Side-chain chemistry of a nanobody against a Dabb family protein

How can a nanobody cover nonpolar surface while accommodating the charges around it? This largely helical site on a Dabb family protein from Roseobacteraceae mixes aliphatic residues, glycines and a tyrosine with acidic and basic side chains, which are costly to strip of water unless they gain a partner.

Target sequence: MLLHCVFCAIRSDVDPQALQTVMDDLAALRSEVDGMLSFQHGPNRDYEGKSPGHGHGFVIGFRNREAHLAYDGHPRHKDAGARLVALCEGGYDGIMVYDLEDAASSG

Starting nanobody: QLQLVESGGGLVQAGGSLRLSCTASGSTLSMGWFRQGPGKEREFVAYIVVSSGTTYYADSVKGRFTISRDNAKNTLYLQMNSLKSEDTAVYYCAAYSDDPPRRLVWGKGTRVTVSS

In silico complex, binder last:
Amino acid sequence: MLLHCVFCAIRSDVDPQALQTVMDDLAALRSEVDGMLSFQHGPNRDYEGKSPGHGHGFVIGFRNREAHLAYDGHPRHKDAGARLVALCEGGYDGIMVYDLEDAASSG
Amino acid sequence: QLQLVESGGGLVQAGGSLRLSCTASGSTLSMGWFRQGPGKEREFVAYIVVSSGTTYYADSVKGRFTISRDNAKNTLYLQMNSLKSEDTAVYYCAAYSDDPPRRLVWGKGTRVTVSS
């Protein structure tokens, strides 16, 4: 299982509805991408103050790398991703990505 | 590899106009303009999503700047009207690459100087 974790430094002048629409469009891909198992998103509630500037994020659970690649190449993901880049400080430079593989799956 | 070539920068008097161009060598999902003024961090100016034509503008340029794209020439434009001294900066073309790994690719920049 692969966890695709994305953390975004959203520009302060962004209409919150624009961000919500991107998140809704990404969430809808669960019904279109085989092996996209979960989608969760929300504001960063970092009580320790260790992640200033990355105020929103999402996590997608994929069955395997093939599912992640199918998501990555999907036309609706490409469009939603391009819109997300436009909402971030420095564009793509304001996006941090961590792809975490389940260590227990080695076998 | 995706390459971006900007042109159109120069010296212009306040109240004047200038058009920047940026030609991309490959497929992009979105393109935009960023700028860096003297002693400042690079800041967002305008952005366009290729598939939908959706545009975004920084508040400081709304109503004065227009972003557009010629799909046949794979060329991005920024029409800058009613220029102010605060618009003085190096303007960078940026593109979100279609090919994996997806990342923002930057041009070398074109200098715009607005004299009062």

All structures and binding outcomes here are computed, and only experiments could confirm them. Numbering runs sequentially along each chain rather than following an antibody scheme. Mutations are always in the binder, and each candidate is compared with the template, the best design so far.

1. Q: Binder Tyr47 rests on target Val85 and Ala86. Is complex formation predicted to be favoured or disfavoured by Y47R? A: Strongly disfavoured, so the starting design remains the template. No reliable binding arrangement emerges. A charged arginine probably suits this nonpolar patch less well than an aromatic ring.

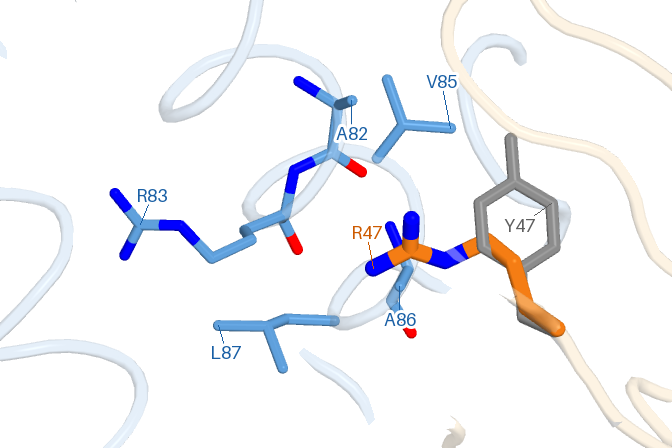
Y47R is overlaid on the template's pose, with the old side chain gray, the new one orange and target residues, including Val85 and Ala86, blue. The close-ups each come from a single predicted structure, whose polar contacts are dashed; a bond that most other predictions lack is treated as absent in the text.

2. Q: Binder Asp98 forms a salt bridge with target Lys78. Claim: D98Q makes a better binder. Agree or disagree? A: Disagree; it is predicted to bind far worse, and its placement is uncertain. Glutamine can hydrogen-bond, but presumably cannot replace the attraction between opposite charges.

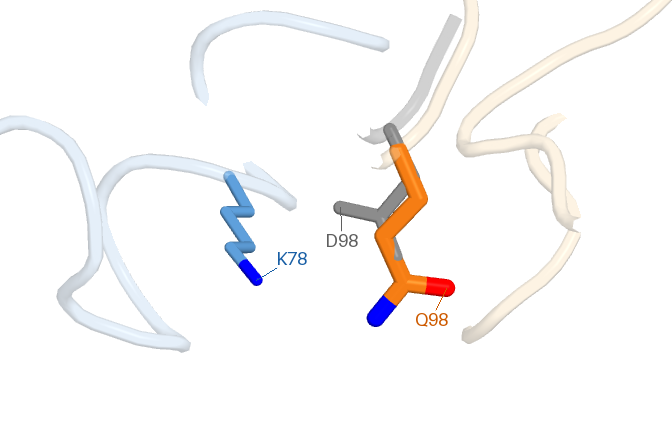
D98Q is overlaid on the template's pose beside target Lys78.

3. Q: Binder Ser51 hydrogen-bonds to target Asp79, Arg102 pairs with target Asp72 near the like-charged Lys78, and Leu104 lies against target Gly91 and Tyr92. True or false: S51I/R102G/L104F changes binding very little. A: False; predicted binding improves greatly, and this candidate becomes the template. Ile51 has no lasting contact, Gly102 grazes target Tyr92, and Phe104 covers target Val85 as well as Gly91 and Tyr92. The broader ring may help, but the mutations arrive together, so none can take the credit alone.

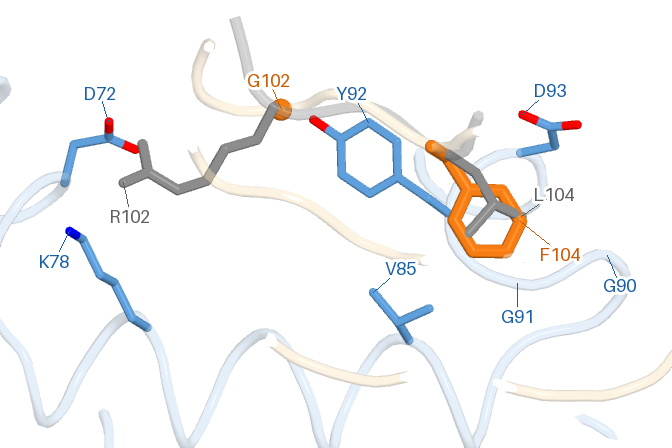
L104F and R102G appear with target Asp72, Lys78, Val85, Gly91 and Tyr92.

4. Q: Binder Phe104 touches target Val85, Gly91 and Tyr92. True or false: F104A strengthens binding. A: False; computed binding gets weaker, and Phe104 stays. Ala104 reaches only Tyr92. Elsewhere, binder Arg103 gains a salt bridge to target Asp72 and contact with Tyr92, while binder Asp59 loses a backbone hydrogen bond with target Asp13. The gains apparently fail to offset the ring's lost coverage.

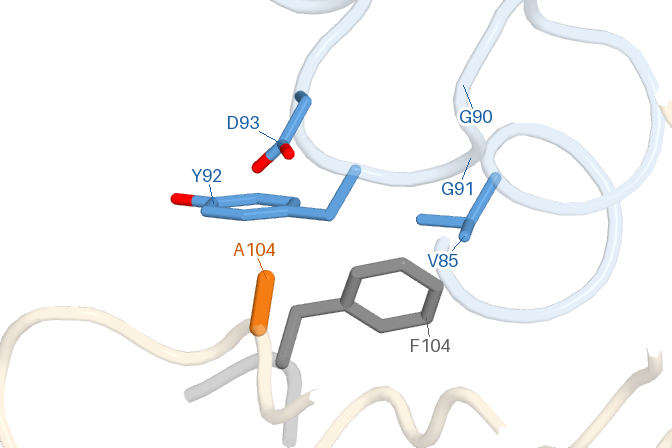
F104A appears with target Val85, Gly91 and Tyr92.

5. Q: Binder Asp98 leans on target Lys78 and pairs with its charge. Weaker or stronger: the binder with D98E? A: Much weaker, by prediction. Glu98 holds no steady target contact. The charge is unchanged, so the extra methylene probably makes the pairing harder to maintain.

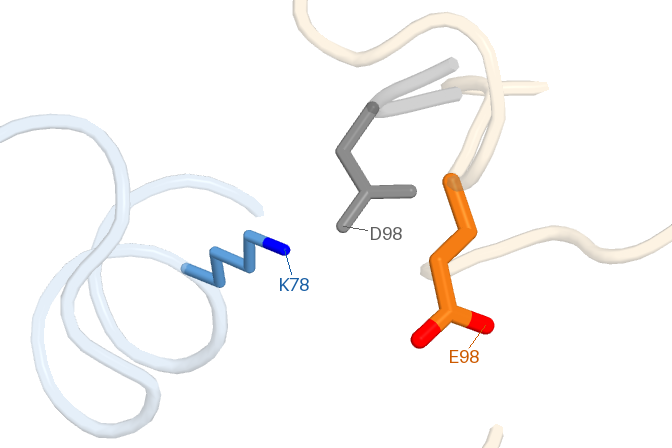
D98E appears beside target Lys78.

6. Q: Binder Val49 meets target Ala82 and Arg83; Tyr96 meets target Ala82, Val85 and Tyr92; Phe104 meets target Val85, Gly91 and Tyr92. In deciding what to keep, should we expect V49F/Y96M/F104S to bind worse than the template? A: Yes, far worse in the model, with no dependable pose. Crowding at 49 or the loss of either aromatic ring could be responsible.

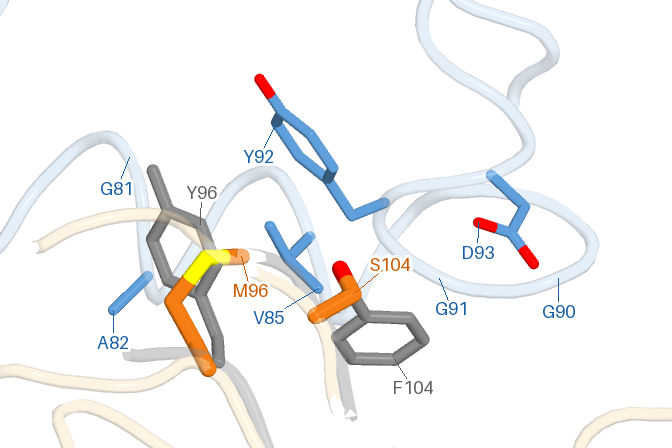
Y96M and F104S are overlaid on the template's pose near target Ala82, Val85 and Tyr92.

7. Q: Binder Ser52 brushes target Asp79, Tyr56 covers target Ala86 and Leu87, and Asp98 pairs with target Lys78. Is complex formation favoured or disfavoured by S52G/Y56V/D98N? A: Heavily disfavoured in the prediction, which leaves the contacts unresolved. Neutralising position 98 is a plausible cause, as with D98Q, though the other mutations may contribute.

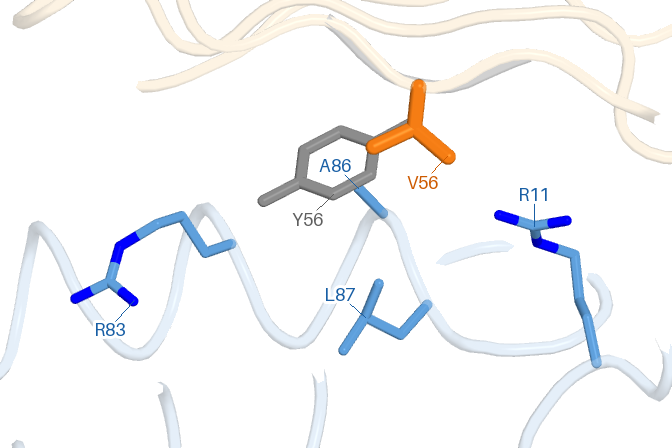
Y56V is overlaid on the template's pose near target Ala86 and Leu87.

8. Q: Binder Tyr47, Tyr96 and Phe104 all touch target Val85 and nearby residues. Claim: Y47I/Y96N/F104Y makes a better binder. Agree or disagree? A: Disagree; it is expected to bind much worse. No convincing complex appears. Removing rings at 47 and 96 while adding a hydroxyl at 104 may disrupt the nonpolar cover around Val85.

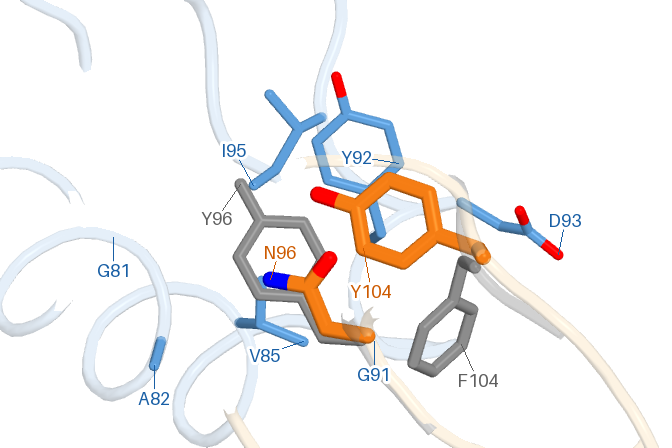
F104Y and Y96N are overlaid on the template's pose near target Val85 and Tyr92.

9. Q: Binder Ser52 skims target Asp79, Asp98 bridges to target Lys78, and Phe104 covers target Val85, Gly91 and Tyr92. True or false: S52D/D98E/F104P changes binding very little. A: False; predicted binding deteriorates sharply, and the pose is uncertain. D98E is already costly alone, and an acid near Asp79 or the missing ring could add to that.

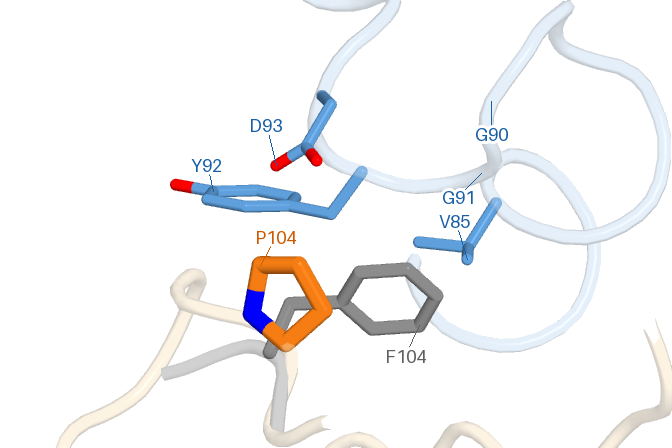
F104P is overlaid on the template's pose near target Val85, Gly91 and Tyr92.

10. Q: Binder Asp98 makes both packing and ionic contact with target Lys78. True or false: D98L strengthens binding. A: False; modelled binding gets far weaker, without a settled orientation. Leucine branches like aspartate but is nonpolar, suggesting that packing alone cannot satisfy this lysine.

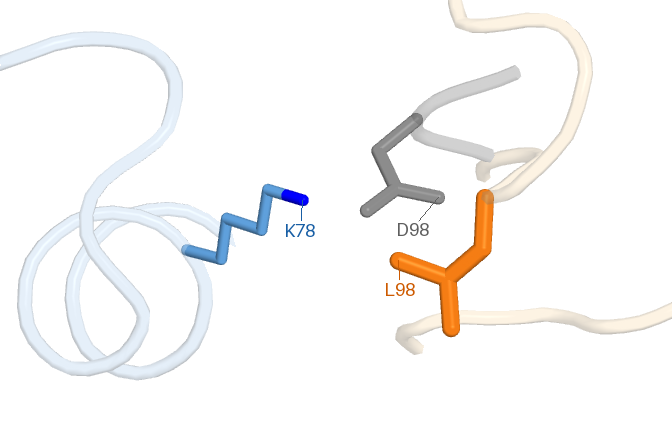
D98L is overlaid on the template's pose beside target Lys78.

11. Q: Binder Tyr47 and Tyr56 together cover target Val85 to Leu87, while Phe104 spans target Val85, Gly91 and Tyr92. Weaker or stronger: the binder with Y47E/Y56W/F104V? A: Far weaker, as computed. No trustworthy contacts are available to explain it. A carboxylate facing nonpolar surface is one suspect, alongside the size changes at 56 and 104.

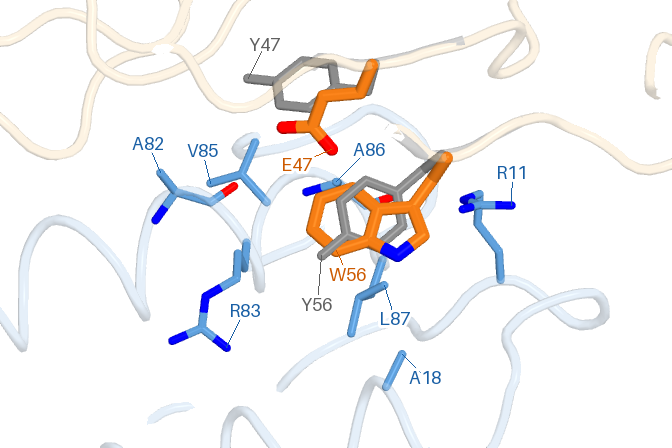
Y56W and Y47E are overlaid on the template's pose near target Val85, Ala86 and Leu87.

12. Q: Binder Leu29 only grazes target Lys78 and Ala82. As we choose designs to keep, should L29W bind worse than the template? A: Yes, it is predicted to be far worse, and it cannot be placed reliably. Light contact need not mean spare room, and tryptophan may be too bulky here.

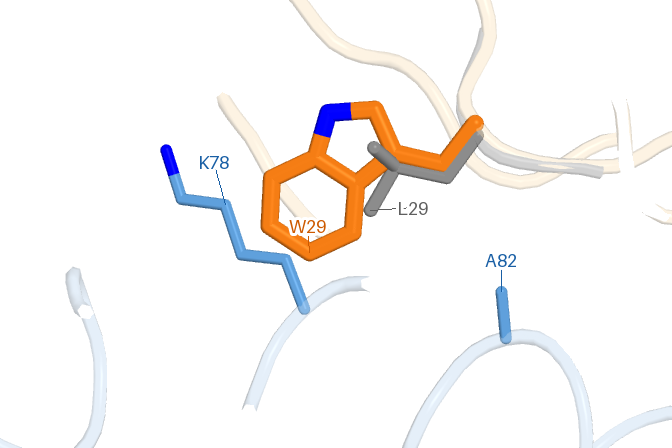
L29W is overlaid on the template's pose near target Lys78 and Ala82.

13. Q: Binder Tyr47 touches target Val85 and Ala86, Val49 touches target Ala82 and Arg83, and Phe104 touches target Val85, Gly91 and Tyr92. Is complex formation favoured or disfavoured by Y47F/V49W/F104W? A: Strongly disfavoured in the model, with no clear pose. The tryptophans may overfill the interface, although the lost hydroxyl at 47 could also matter.

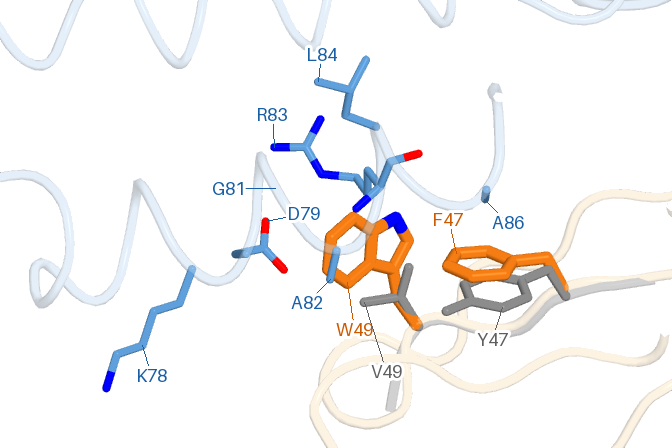
V49W and Y47F are overlaid on the template's pose near target Ala82, Arg83 and Ala86.

14. Q: Binder Leu29 brushes target Lys78 and Ala82, Val49 rests on target Ala82 and Arg83, and Asp98 pairs with Lys78. Claim: L29D/V49I/D98T makes a better binder. Agree or disagree? A: Disagree; predicted binding is far worse, and the geometry is doubtful. In this combination, an acid at 29 apparently cannot stand in for the one removed at 98.

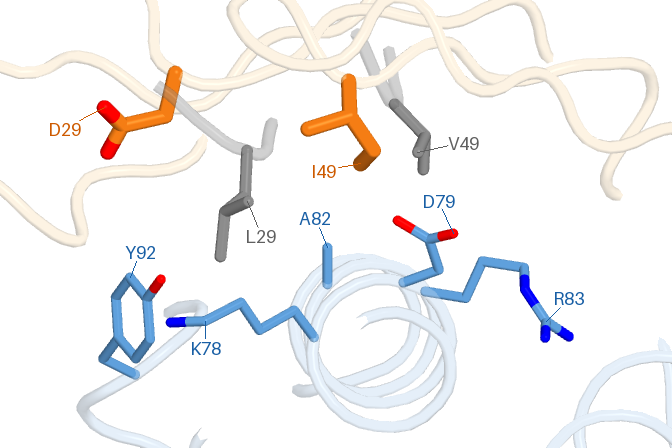
V49I and L29D appear with target Lys78, Ala82 and Arg83.

15. Q: Binder Leu29 skims target Lys78 and Ala82, while Tyr96 and Phe104 share target Val85 and Tyr92. True or false: L29K/Y96K/F104V changes binding very little. A: False; computed binding deteriorates greatly, and no credible complex results. The mutations remove aromatic surface and add positive charge near Lys78, and either could hurt.

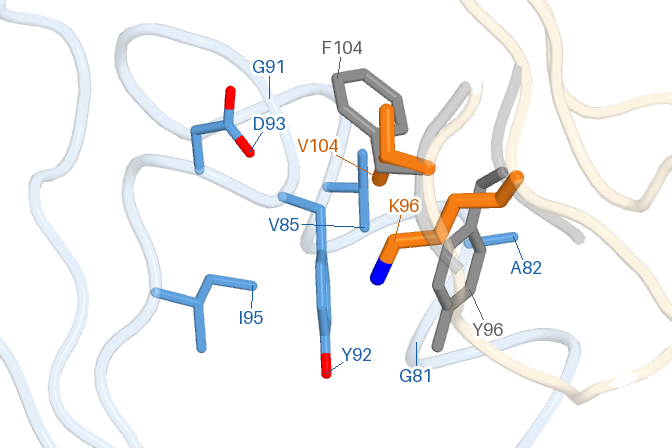
Y96K and F104V are overlaid on the template's pose near target Ala82, Val85 and Tyr92.

16. Q: Binder Phe104 lies across target Val85, Gly91 and Tyr92. True or false: F104P strengthens binding. A: False; binding is expected to get much weaker, and the new contacts are uncertain. Proline fares worse than alanine, perhaps because it constrains the backbone and removes an amide hydrogen along with the aromatic ring.

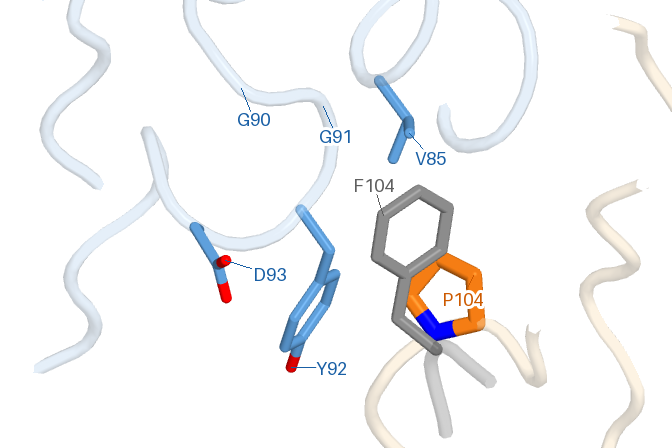
F104P appears with target Val85, Gly91 and Tyr92.

17. Q: Binder Gly102 makes only glancing contact with target Tyr92. Weaker or stronger: the binder with G102R? A: Stronger, by prediction, and this candidate becomes the template. The restored Arg102 forms a salt bridge with target Asp72, hydrogen-bonds to its backbone and lies against Tyr92. These gains seem to outweigh the nearby positive charge of target Lys78 and the loss of binder Asp59's backbone hydrogen bond with target Asp13.

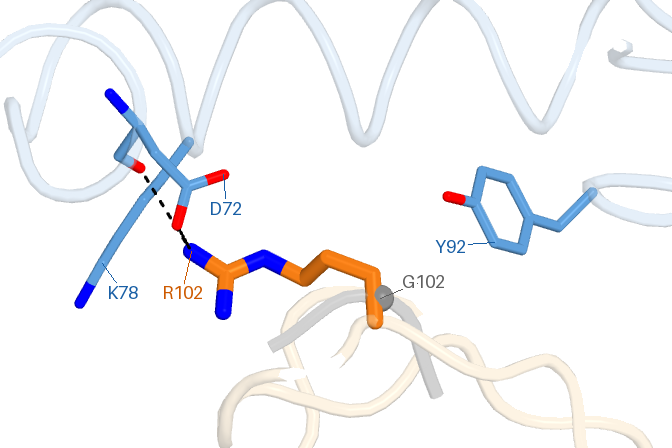
G102R appears with target Asp72, Lys78 and Tyr92.

18. Q: Binder Val49 meets target Ala82 and Arg83, Asp98 pairs with target Lys78, and Phe104 now spans target Val85 and Gly90 through Asp93. Before we decide whether to keep it, should V49I/D98E/F104A bind worse than the template? A: Yes, predicted binding is worse. Ile49 keeps the same partners, Glu98 manages the salt bridge in this setting, and binder Trp106 gains contact with target Gly90. Ala104 retains only Tyr92, so lost coverage is a likely contributor, as with F104A alone.

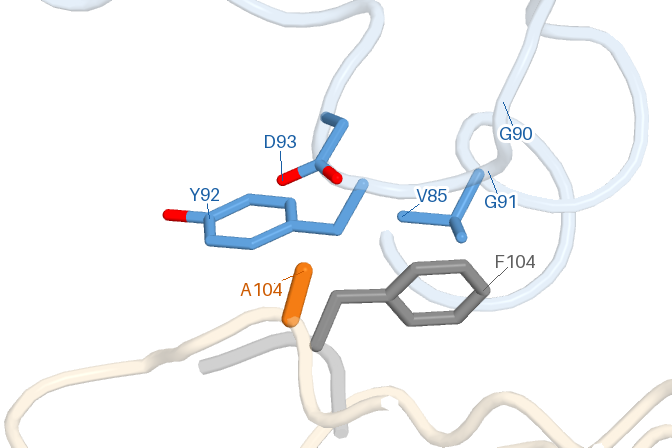
F104A appears with target Val85 and Gly90 through Asp93.

Candidate 17 is the best overall. It differs from the start by S51I/L104F and is predicted to bind far better, with a confidently modelled interface.

Final nanobody: QLQLVESGGGLVQAGGSLRLSCTASGSTLSMGWFRQGPGKEREFVAYIVVISGTTYYADSVKGRFTISRDNAKNTLYLQMNSLKSEDTAVYYCAAYSDDPPRRFVWGKGTRVTVSS

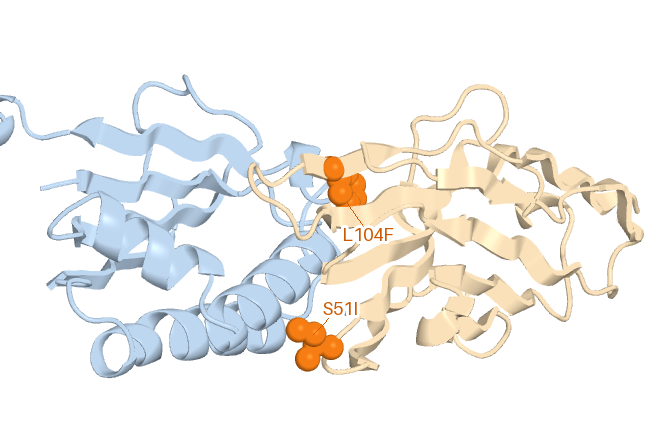
The whole final complex shows the target in pale blue, the binder in pale orange and side chains differing from the start as orange spheres.

The predictions favour aromatic cover over the target's nonpolar surface. Binder Tyr47, Tyr56 and Tyr96, together with the compact Val49, cover the target helix from Ala82 to Leu87, while Phe104 links target Val85 with Gly90 through Asp93. Single mutations support Tyr47 and Phe104, whereas positions 49, 56 and 96 change only in combinations. Ile51 has no steady contact, and its contribution is unresolved.

Around that surface, the predictions favour matched charges: a short acid, binder Asp98, for target Lys78, and a long base, binder Arg102, for target Asp72. They argue against charge at binder position 47, neutral or longer side chains at 98, alanine or proline at 104, and tryptophan at 29.